The target is NusB from Bacillota, a bacterial protein that takes part in transcription antitermination. The binder is a nanobody, a single antibody domain whose three loops, CDR1 to CDR3, do most of the work of recognition. Each chain is numbered sequentially from its first residue.

Target sequence: MSRRIARDSAYKLIFEYLFRKERDGFTLDIVCADSNITQADKNYIQTVYDGVIDHFDELVELISSCTTGFNPERIFRPDLAALLLAAYEMKYMDDIPMPVSVSEVLELVKSYSTEKSAAFVNGVLAGVYKKLEA

Starting nanobody: QVKLEESGGGLVQAGGSLRLSCAASGSTSSLNDMGWFRQAPGKEREFVADISTSSDITYYADSVKGRFTIYRDNYKNTVYLQMNSLKPEDTAVYYCNAFSLSSGRNYWGQGTQVTVSS

The two are predicted to dock like this:
């Protein structure tokens, strides 16, 4: 089914937010008007997109605290969008097991980026997992 | 403060090539990545390509994969967009963008016009 497609859509919206720094209701409406996605997928996209924006500073702080040393200048924007999506799912979406969030986001990163980005994202998310598990 | 200056736009026949340049100056050490966006008349600004300032990892919009290549010079002050196999639908104003997470800022150039004639 289409949770991967929904996650891909949410990722792209989050990535676009990093450039716009404004909530883009028009693009979200277009994505959600697609008759090929379920209402549950539309709800997922809306929840994650709004949730990442509403919790942006908190999620960035969580992600940054899990990098090797402080280096926000080194987080490639596509990787940051993936980290934001995963961190939101892990922290706020109890219906998704954290290991599932990690594995699905790593597949997403491999599809759009390199093995080097996937290794970086995996390391950060392992740290996020540890902080949230406690 | 970061200042971005684009160049290399122009008029070209379909199937042709152009190279855009973006020179960054100012407080560039805090930048995460630099990239290109474009805006066609009557359309929203859309993402084209992005490159990491630390690792040179790249990311492309699907519409340009295989035709466009983003890269940096050896001194990493200038980002280039090599555009091959240009189509009329690539006609747009192309904007350089730089992102800094630590300052919470996006920086934009003034734009350079690319026009692809059929």
């Amino acid at each position: 089914m289409s949770r991967r497609i929904a996650r891909d859509s949410a990722y792209k919206l989050i990535f676009e937010y990093l450039f716009r720094k404004e909530r883009d209701g028009f693009t979200l409406d277009i994505v959600c008007a697609d008759s090929n996605i379920t209402q549950a997928d539309k709800n997922y996209i809306q929840t994650v997109y709004d949730g990442v924006i509403d919790h942006f500073d908190e999620l960035v702080e969580l992600i940054s605290s899990c990098t090797t040393g402080f280096n926000p200048e080194r987080i490639f924007r596509p990787d940051l969008a993936a980290l934001l999506l995963a961190a939101y799912e892990m922290k706020y979406m109890d219906d998704i097991p954290m290991p599932v969030s990690v594995s699905e986001v790593l597949e997403l990163v491999k599809s759009y980026s390199t093995e080097k980005s996937a290794a970086f994202v995996n390391g950060v998310l392992a740290g996020v997992y540890k902080k949230l598990e406690a | 403060q970061v200042k971005l200056e684009e160049s290399g736009g122009g008029l070209v026949q379909a199937g042709g090539s152009l190279r855009l340049s973006c020179a960054a100056s100012g407080s560039t050490s805090s930048l995460n990545d630099m990239g290109w966006f474009r805006q066609a008349p009557g359309k929203e600004r859309e993402f084209v390509a992005d490159i990491s300032t630390s690792s040179d990892i790249t990311y492309y919009a699907d519409s340009v994969k295989g035709r466009f290549t983003i890269y940096r010079d050896n001194y990493k002050n200038t980002v280039y967009l090599q555009m091959n196999s240009l189509k009329p639908e690539d006609t747009a104003v192309y904007y350089c963008n730089a992102f800094s997470l630590s300052s919470g800022r996006n920086y934009w150039g003034q734009g350079t016009q690319v026009t692809v004639s059929s």

The site on the target is mostly helical, with loops at its edge. It mixes greasy and aromatic residues (F15, F19, F56, F76, L80, Y112) with many basic ones (K12, R20, K21, R74, R77, K116), while acids such as D24 and E73 are few. In the starting nanobody, D33 of CDR1 and D50 of CDR2 form salt bridges with the target's R77. Y59 of CDR2 lies among the target's F15, F76, P78 and Y112, and F99 and L101 of CDR3 both rest on L80. Nothing here was measured in a laboratory: the structures are models, and each effect is called from a structure prediction model's own score for the interface.

The first step makes three changes to the starting design: L31I in CDR1, with G104Y and N106D in CDR3. The result is expected to be a stronger binder and becomes the template. I31 only grazes the target's R74. Y104 now covers K21 and F56, where glycine had little to offer. N106 had hydrogen-bonded to R77 and to the backbone of L18 and F19; D106 gives up the backbone bonds for salt bridges with K21 and R77. An acid between two basic residues probably helps, though the three changes are not separated.

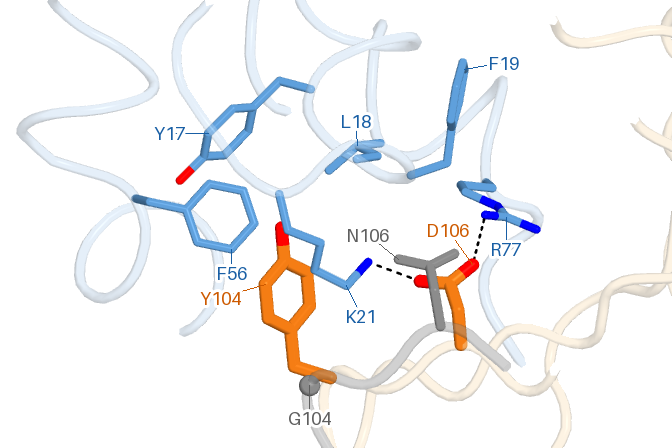
Close-up of N106D and G104Y near target residues K21, F56 and R77, with the old side chains gray, the new ones orange and the target's residues blue. Here and below, any dashes link polar atoms that lie close in one sampled model; the text counts only contacts that most of the models share.

The next step pairs two CDR3 changes, L101F and Y104G. Predicted affinity decreases, so the template stays. F101 keeps L101's contacts with the target's I75 and L80 and adds V60 and P72. G104, however, loses the cover over F56 and nearly all of that over K21, and D106 no longer bridges to K21. The likely cost is the missing tyrosine ring, but the pair cannot be split.

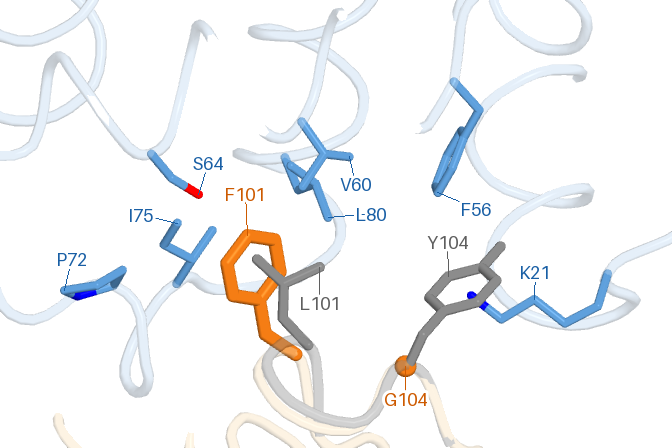
Close-up of L101F and Y104G, with target residues K21, F56, V60, P72, I75 and L80.

Now a single change in CDR2, D50Y. It is expected to be a weaker binder, and the template is kept. In the template D50 sits against the target's F76, close to R77. Y50 touches more of the target, reaching F15, F76, R77 and P78 and hydrogen-bonding to R77. A plausible reason for the loss is that tyrosine brings no negative charge to a site rich in basic residues.

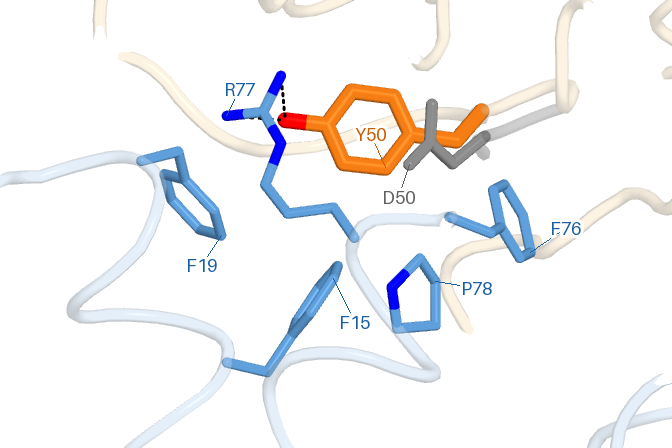
Close-up of D50Y, with target residues F15, F76, R77 and P78.

The following step combines I31L in CDR1 with S55Y in CDR2. Together they are expected to reduce affinity, and neither is carried forward. L31 grazes the target's R74 just as I31 did. S55 had rested on K116; Y55 instead hydrogen-bonds to E73, while neighboring T53 loses its hydrogen bond to R74. That exchange may be a poor one, but the contacts explain the result only in part.

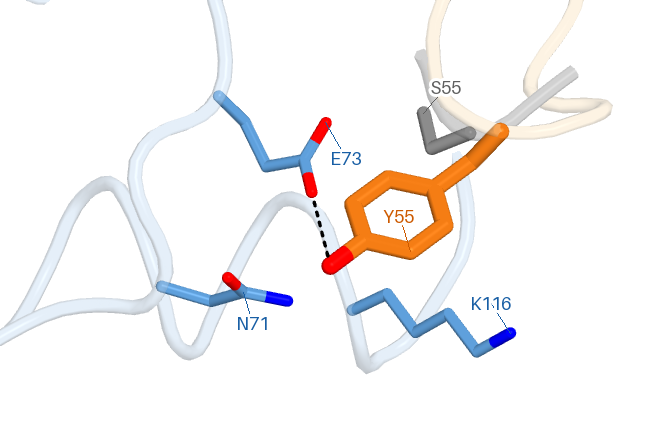
Close-up of S55Y, with target residues E73 and K116.

Position 50 is changed again, this time D50E. Predicted affinity increases, and E50 enters the template. Glutamate carries the same charge as aspartate on a longer side chain. It moves from the target's F76 to R77, resting on it and forming a salt bridge. D33 loses its own salt bridge with R77, so the count of charge pairs does not explain the gain; the longer acid may simply suit this arginine better.

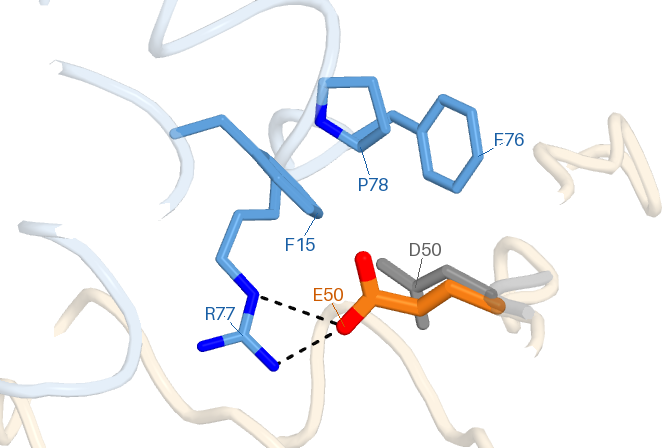
Close-up of D50E, with target residues F15, F76, R77 and P78.

Next come I31L in CDR1 and Y104G in CDR3. This variant is expected to be a much weaker binder, and the template stands. At position 31 both residues make the same backbone hydrogen bond to the target's R74. At position 104 the contacts with K21 and F56 all but vanish. Small gains elsewhere, N32 on I75 and D106 on F19, do not make up for it. Losing the tyrosine is the likelier cause, though I31L has not been ruled out.

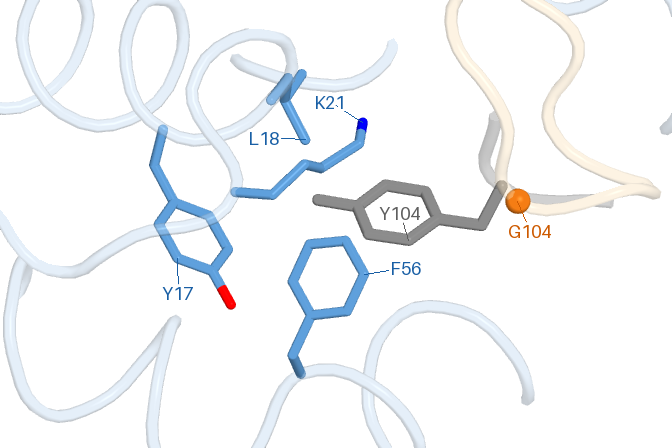
Close-up of Y104G, with target residues K21 and F56.

The change Y59F, in CDR2, removes a single hydroxyl group. Predicted affinity is essentially unchanged, and the template keeps its tyrosine. Both rings lie against the target's Y11, F15, F76, P78 and Y112. The ring appears to do the work here, with the hydroxyl adding little.

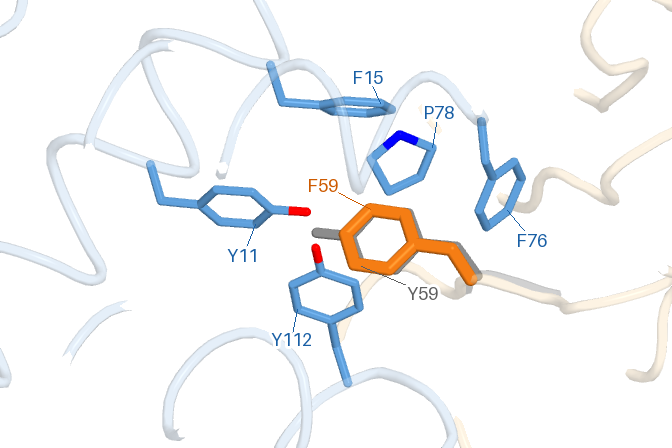
Close-up of Y59F, with target residues Y11, F15, F76, P78 and Y112.

Another CDR2 change follows, T53F. It is expected to reduce affinity, so T53 remains. Threonine hydrogen-bonds to the target's R74; phenylalanine only brushes against it. D33 regains a salt bridge with R77, and E50 now touches F76, yet the prediction still falls. The side chain of phenylalanine cannot hydrogen-bond as threonine's does, which probably matters beside an arginine.

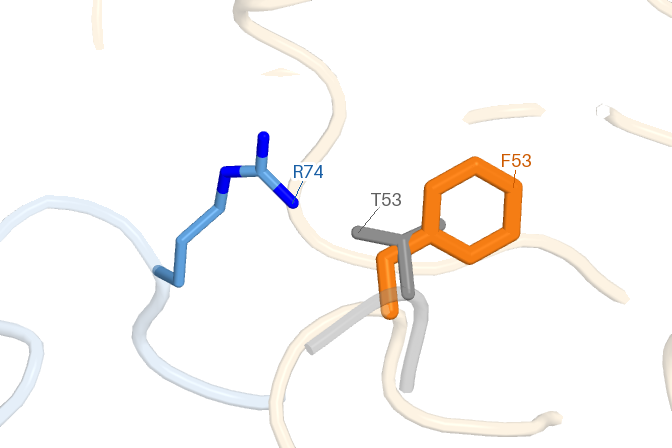
Close-up of T53F, with target residue R74.

Three CDR3 changes are now made together: F99Q, L101F and Y104E. The variant is expected to be a far weaker binder, and the template does not move. In the template F99 rests on the target's R77, L101 on I75 and L80, and Y104 on K21 and F56. For the variant the model offers no placement it trusts, so the new contacts cannot be read. Replacing two aromatic side chains with polar ones may be part of the trouble, but no single change can be blamed.

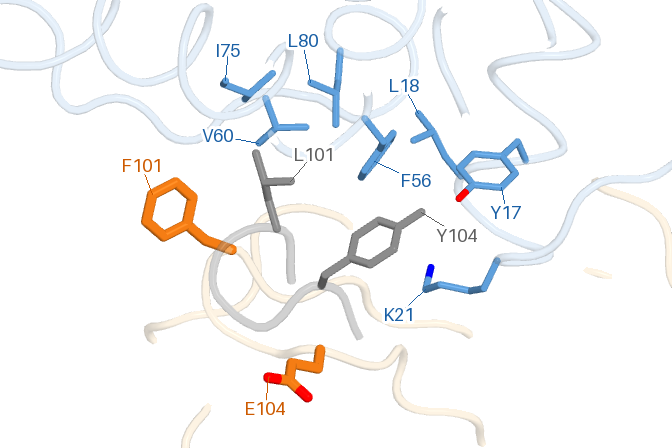
Close-up of L101F and Y104E, laid onto the earlier design's pose, with target residues K21, F56, V60, I75 and L80.

The next three changes are I31H in CDR1 with E50K and S52E in CDR2. Predicted affinity drops sharply, and all three are set aside. Again the binding pose is too uncertain to interpret. In the template E50 forms a salt bridge with the target's R77 and S52 sits on F76. E50K would set a positive charge near that arginine, a likely source of repulsion, though the share of each change is unknown.

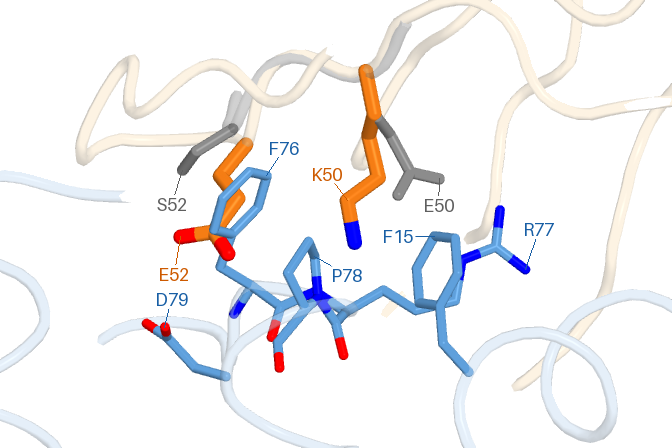
Close-up of E50K and S52E, laid onto the earlier design's pose, with target residues F15, F76, R77 and P78.

S29E in CDR1 is then joined by S52Y and S54R in CDR2. This set too is expected to bind far more weakly, leaving the template as it was. S29 makes a backbone hydrogen bond to the target's R74, S52 rests on F76, and S54 only grazes R74. With no reliable pose for the variant, the contacts do not explain the loss. Bulk at position 52 or a second arginine near R74 could each contribute.

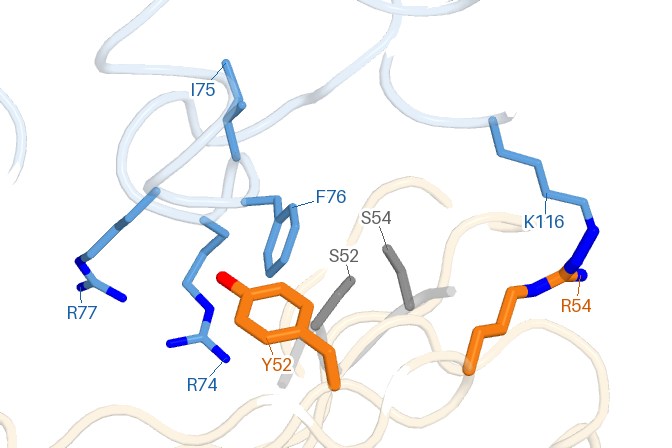
Close-up of S52Y and S54R, with target residues R74, F76, R77 and K116.

Two CDR2 changes come next, S52N and I57M. The pair is expected to enhance affinity and joins the template. N52 stays against the target's F76, as S52 did, and its side chain adds a hydrogen bond to the backbone of R74. M57 keeps F76 and K116 and trades S117 for T114. The new hydrogen bond is the clearest gain, perhaps because asparagine's polar group reaches further than serine's, but I57M may also contribute.

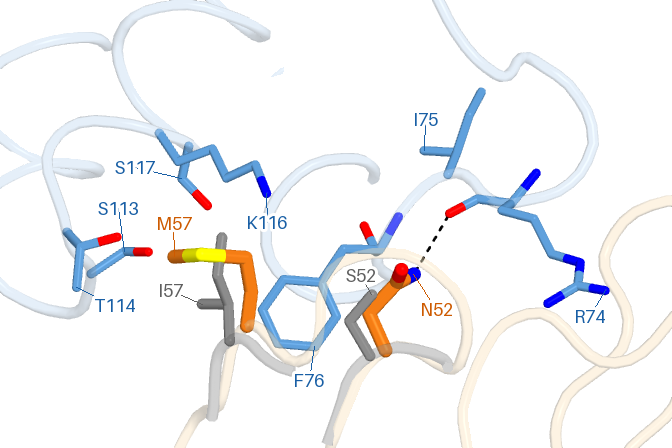
Close-up of I57M and S52N, with target residues R74, F76, T114, K116 and S117.

Position 50 receives a tyrosine once more, as E50Y. It is expected to be a much weaker binder, and E50 stays. Y50 still rests on the target's R77 and hydrogen-bonds to it, so contact is not what is missing. The salt bridge is, which suggests that the negative charge matters here.

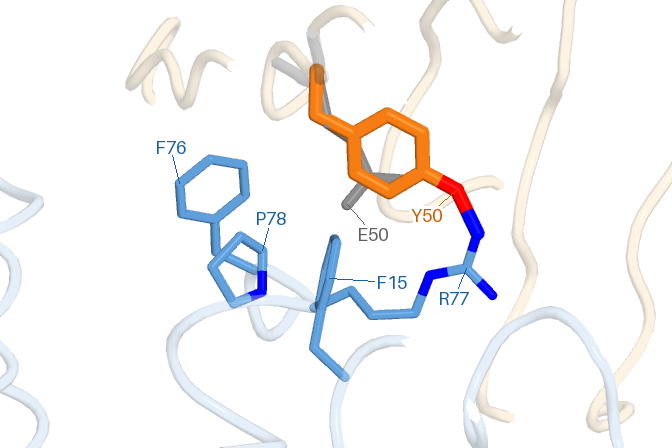
Close-up of E50Y, with target residues F15, F76, R77 and P78.

Y59F is tried again, now beside N52 and M57. Predicted affinity again holds about level, and the template is unchanged. F59 keeps the target's F15, F76, P78 and Y112 and loses only the contact with Y11. As before, an aromatic ring seems to be enough.

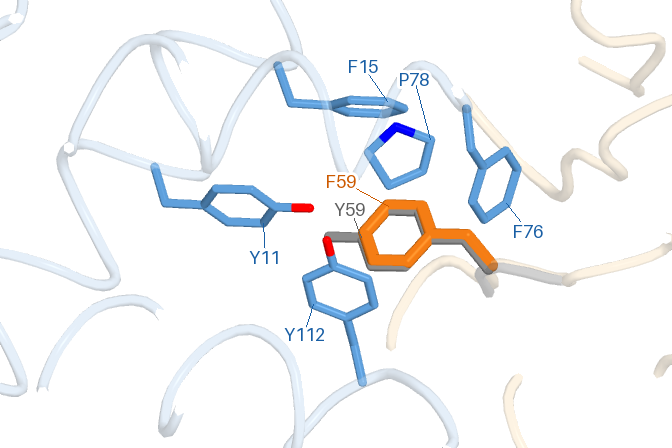
Close-up of Y59F, with target residues Y11, F15, F76, P78 and Y112.

F99W, in CDR3, exchanges one aromatic side chain for a larger one. It is expected to bind about as well as the template, which keeps F99. Both side chains rest on the target's R77, and tryptophan also reaches L80. The added contact brings no predicted benefit, perhaps because phenylalanine already fills the role.

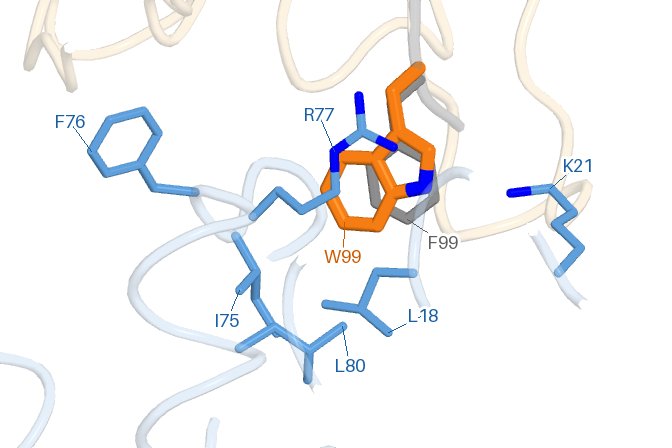
Close-up of F99W, with target residues R77 and L80.

The best design overall is therefore the template formed by S52N and I57M. It differs from the start by L31I, D50E, S52N, I57M, G104Y and N106D, and is predicted to be a far stronger binder than the starting nanobody.

Best design: QVKLEESGGGLVQAGGSLRLSCAASGSTSSINDMGWFRQAPGKEREFVAEINTSSDMTYYADSVKGRFTIYRDNYKNTVYLQMNSLKPEDTAVYYCNAFSLSSYRDYWGQGTQVTVSS

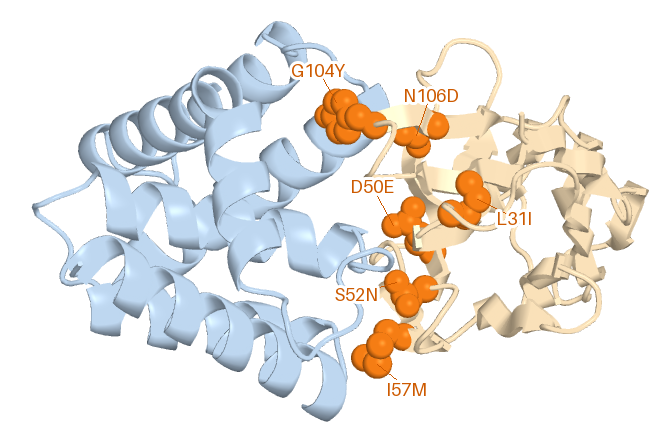
The whole complex, with the target pale blue, the binder pale orange and the side chains that differ from the start shown as orange spheres.

What this target wants, as far as the predictions go, is acid near its basic residues and aromatic cover beside them. The clearest lesson is at binder position 50, facing the target's R77: glutamate is favored over aspartate, and tyrosine loses each time despite touching R77. At 106, aspartate between K21 and R77 looks favorable, though it was tested only alongside other changes. At 104, tyrosine over K21 and F56 is favored; glycine does worse in both pairs that carry it.

Position 59 needs an aromatic ring, with or without the hydroxyl. Position 99 accepts phenylalanine or tryptophan. Position 53 favors threonine, which can hydrogen-bond to R74. At 52, a small polar residue such as asparagine looks best, while glutamate and tyrosine appear only in groups that fail badly. At 57, methionine is favored only as asparagine's partner. L101 is best left alone, since phenylalanine there appears only in losing combinations. The things to avoid are trading the acid at 50 for a neutral or basic residue, stripping the ring from 104, and assuming that more contact means tighter predicted binding.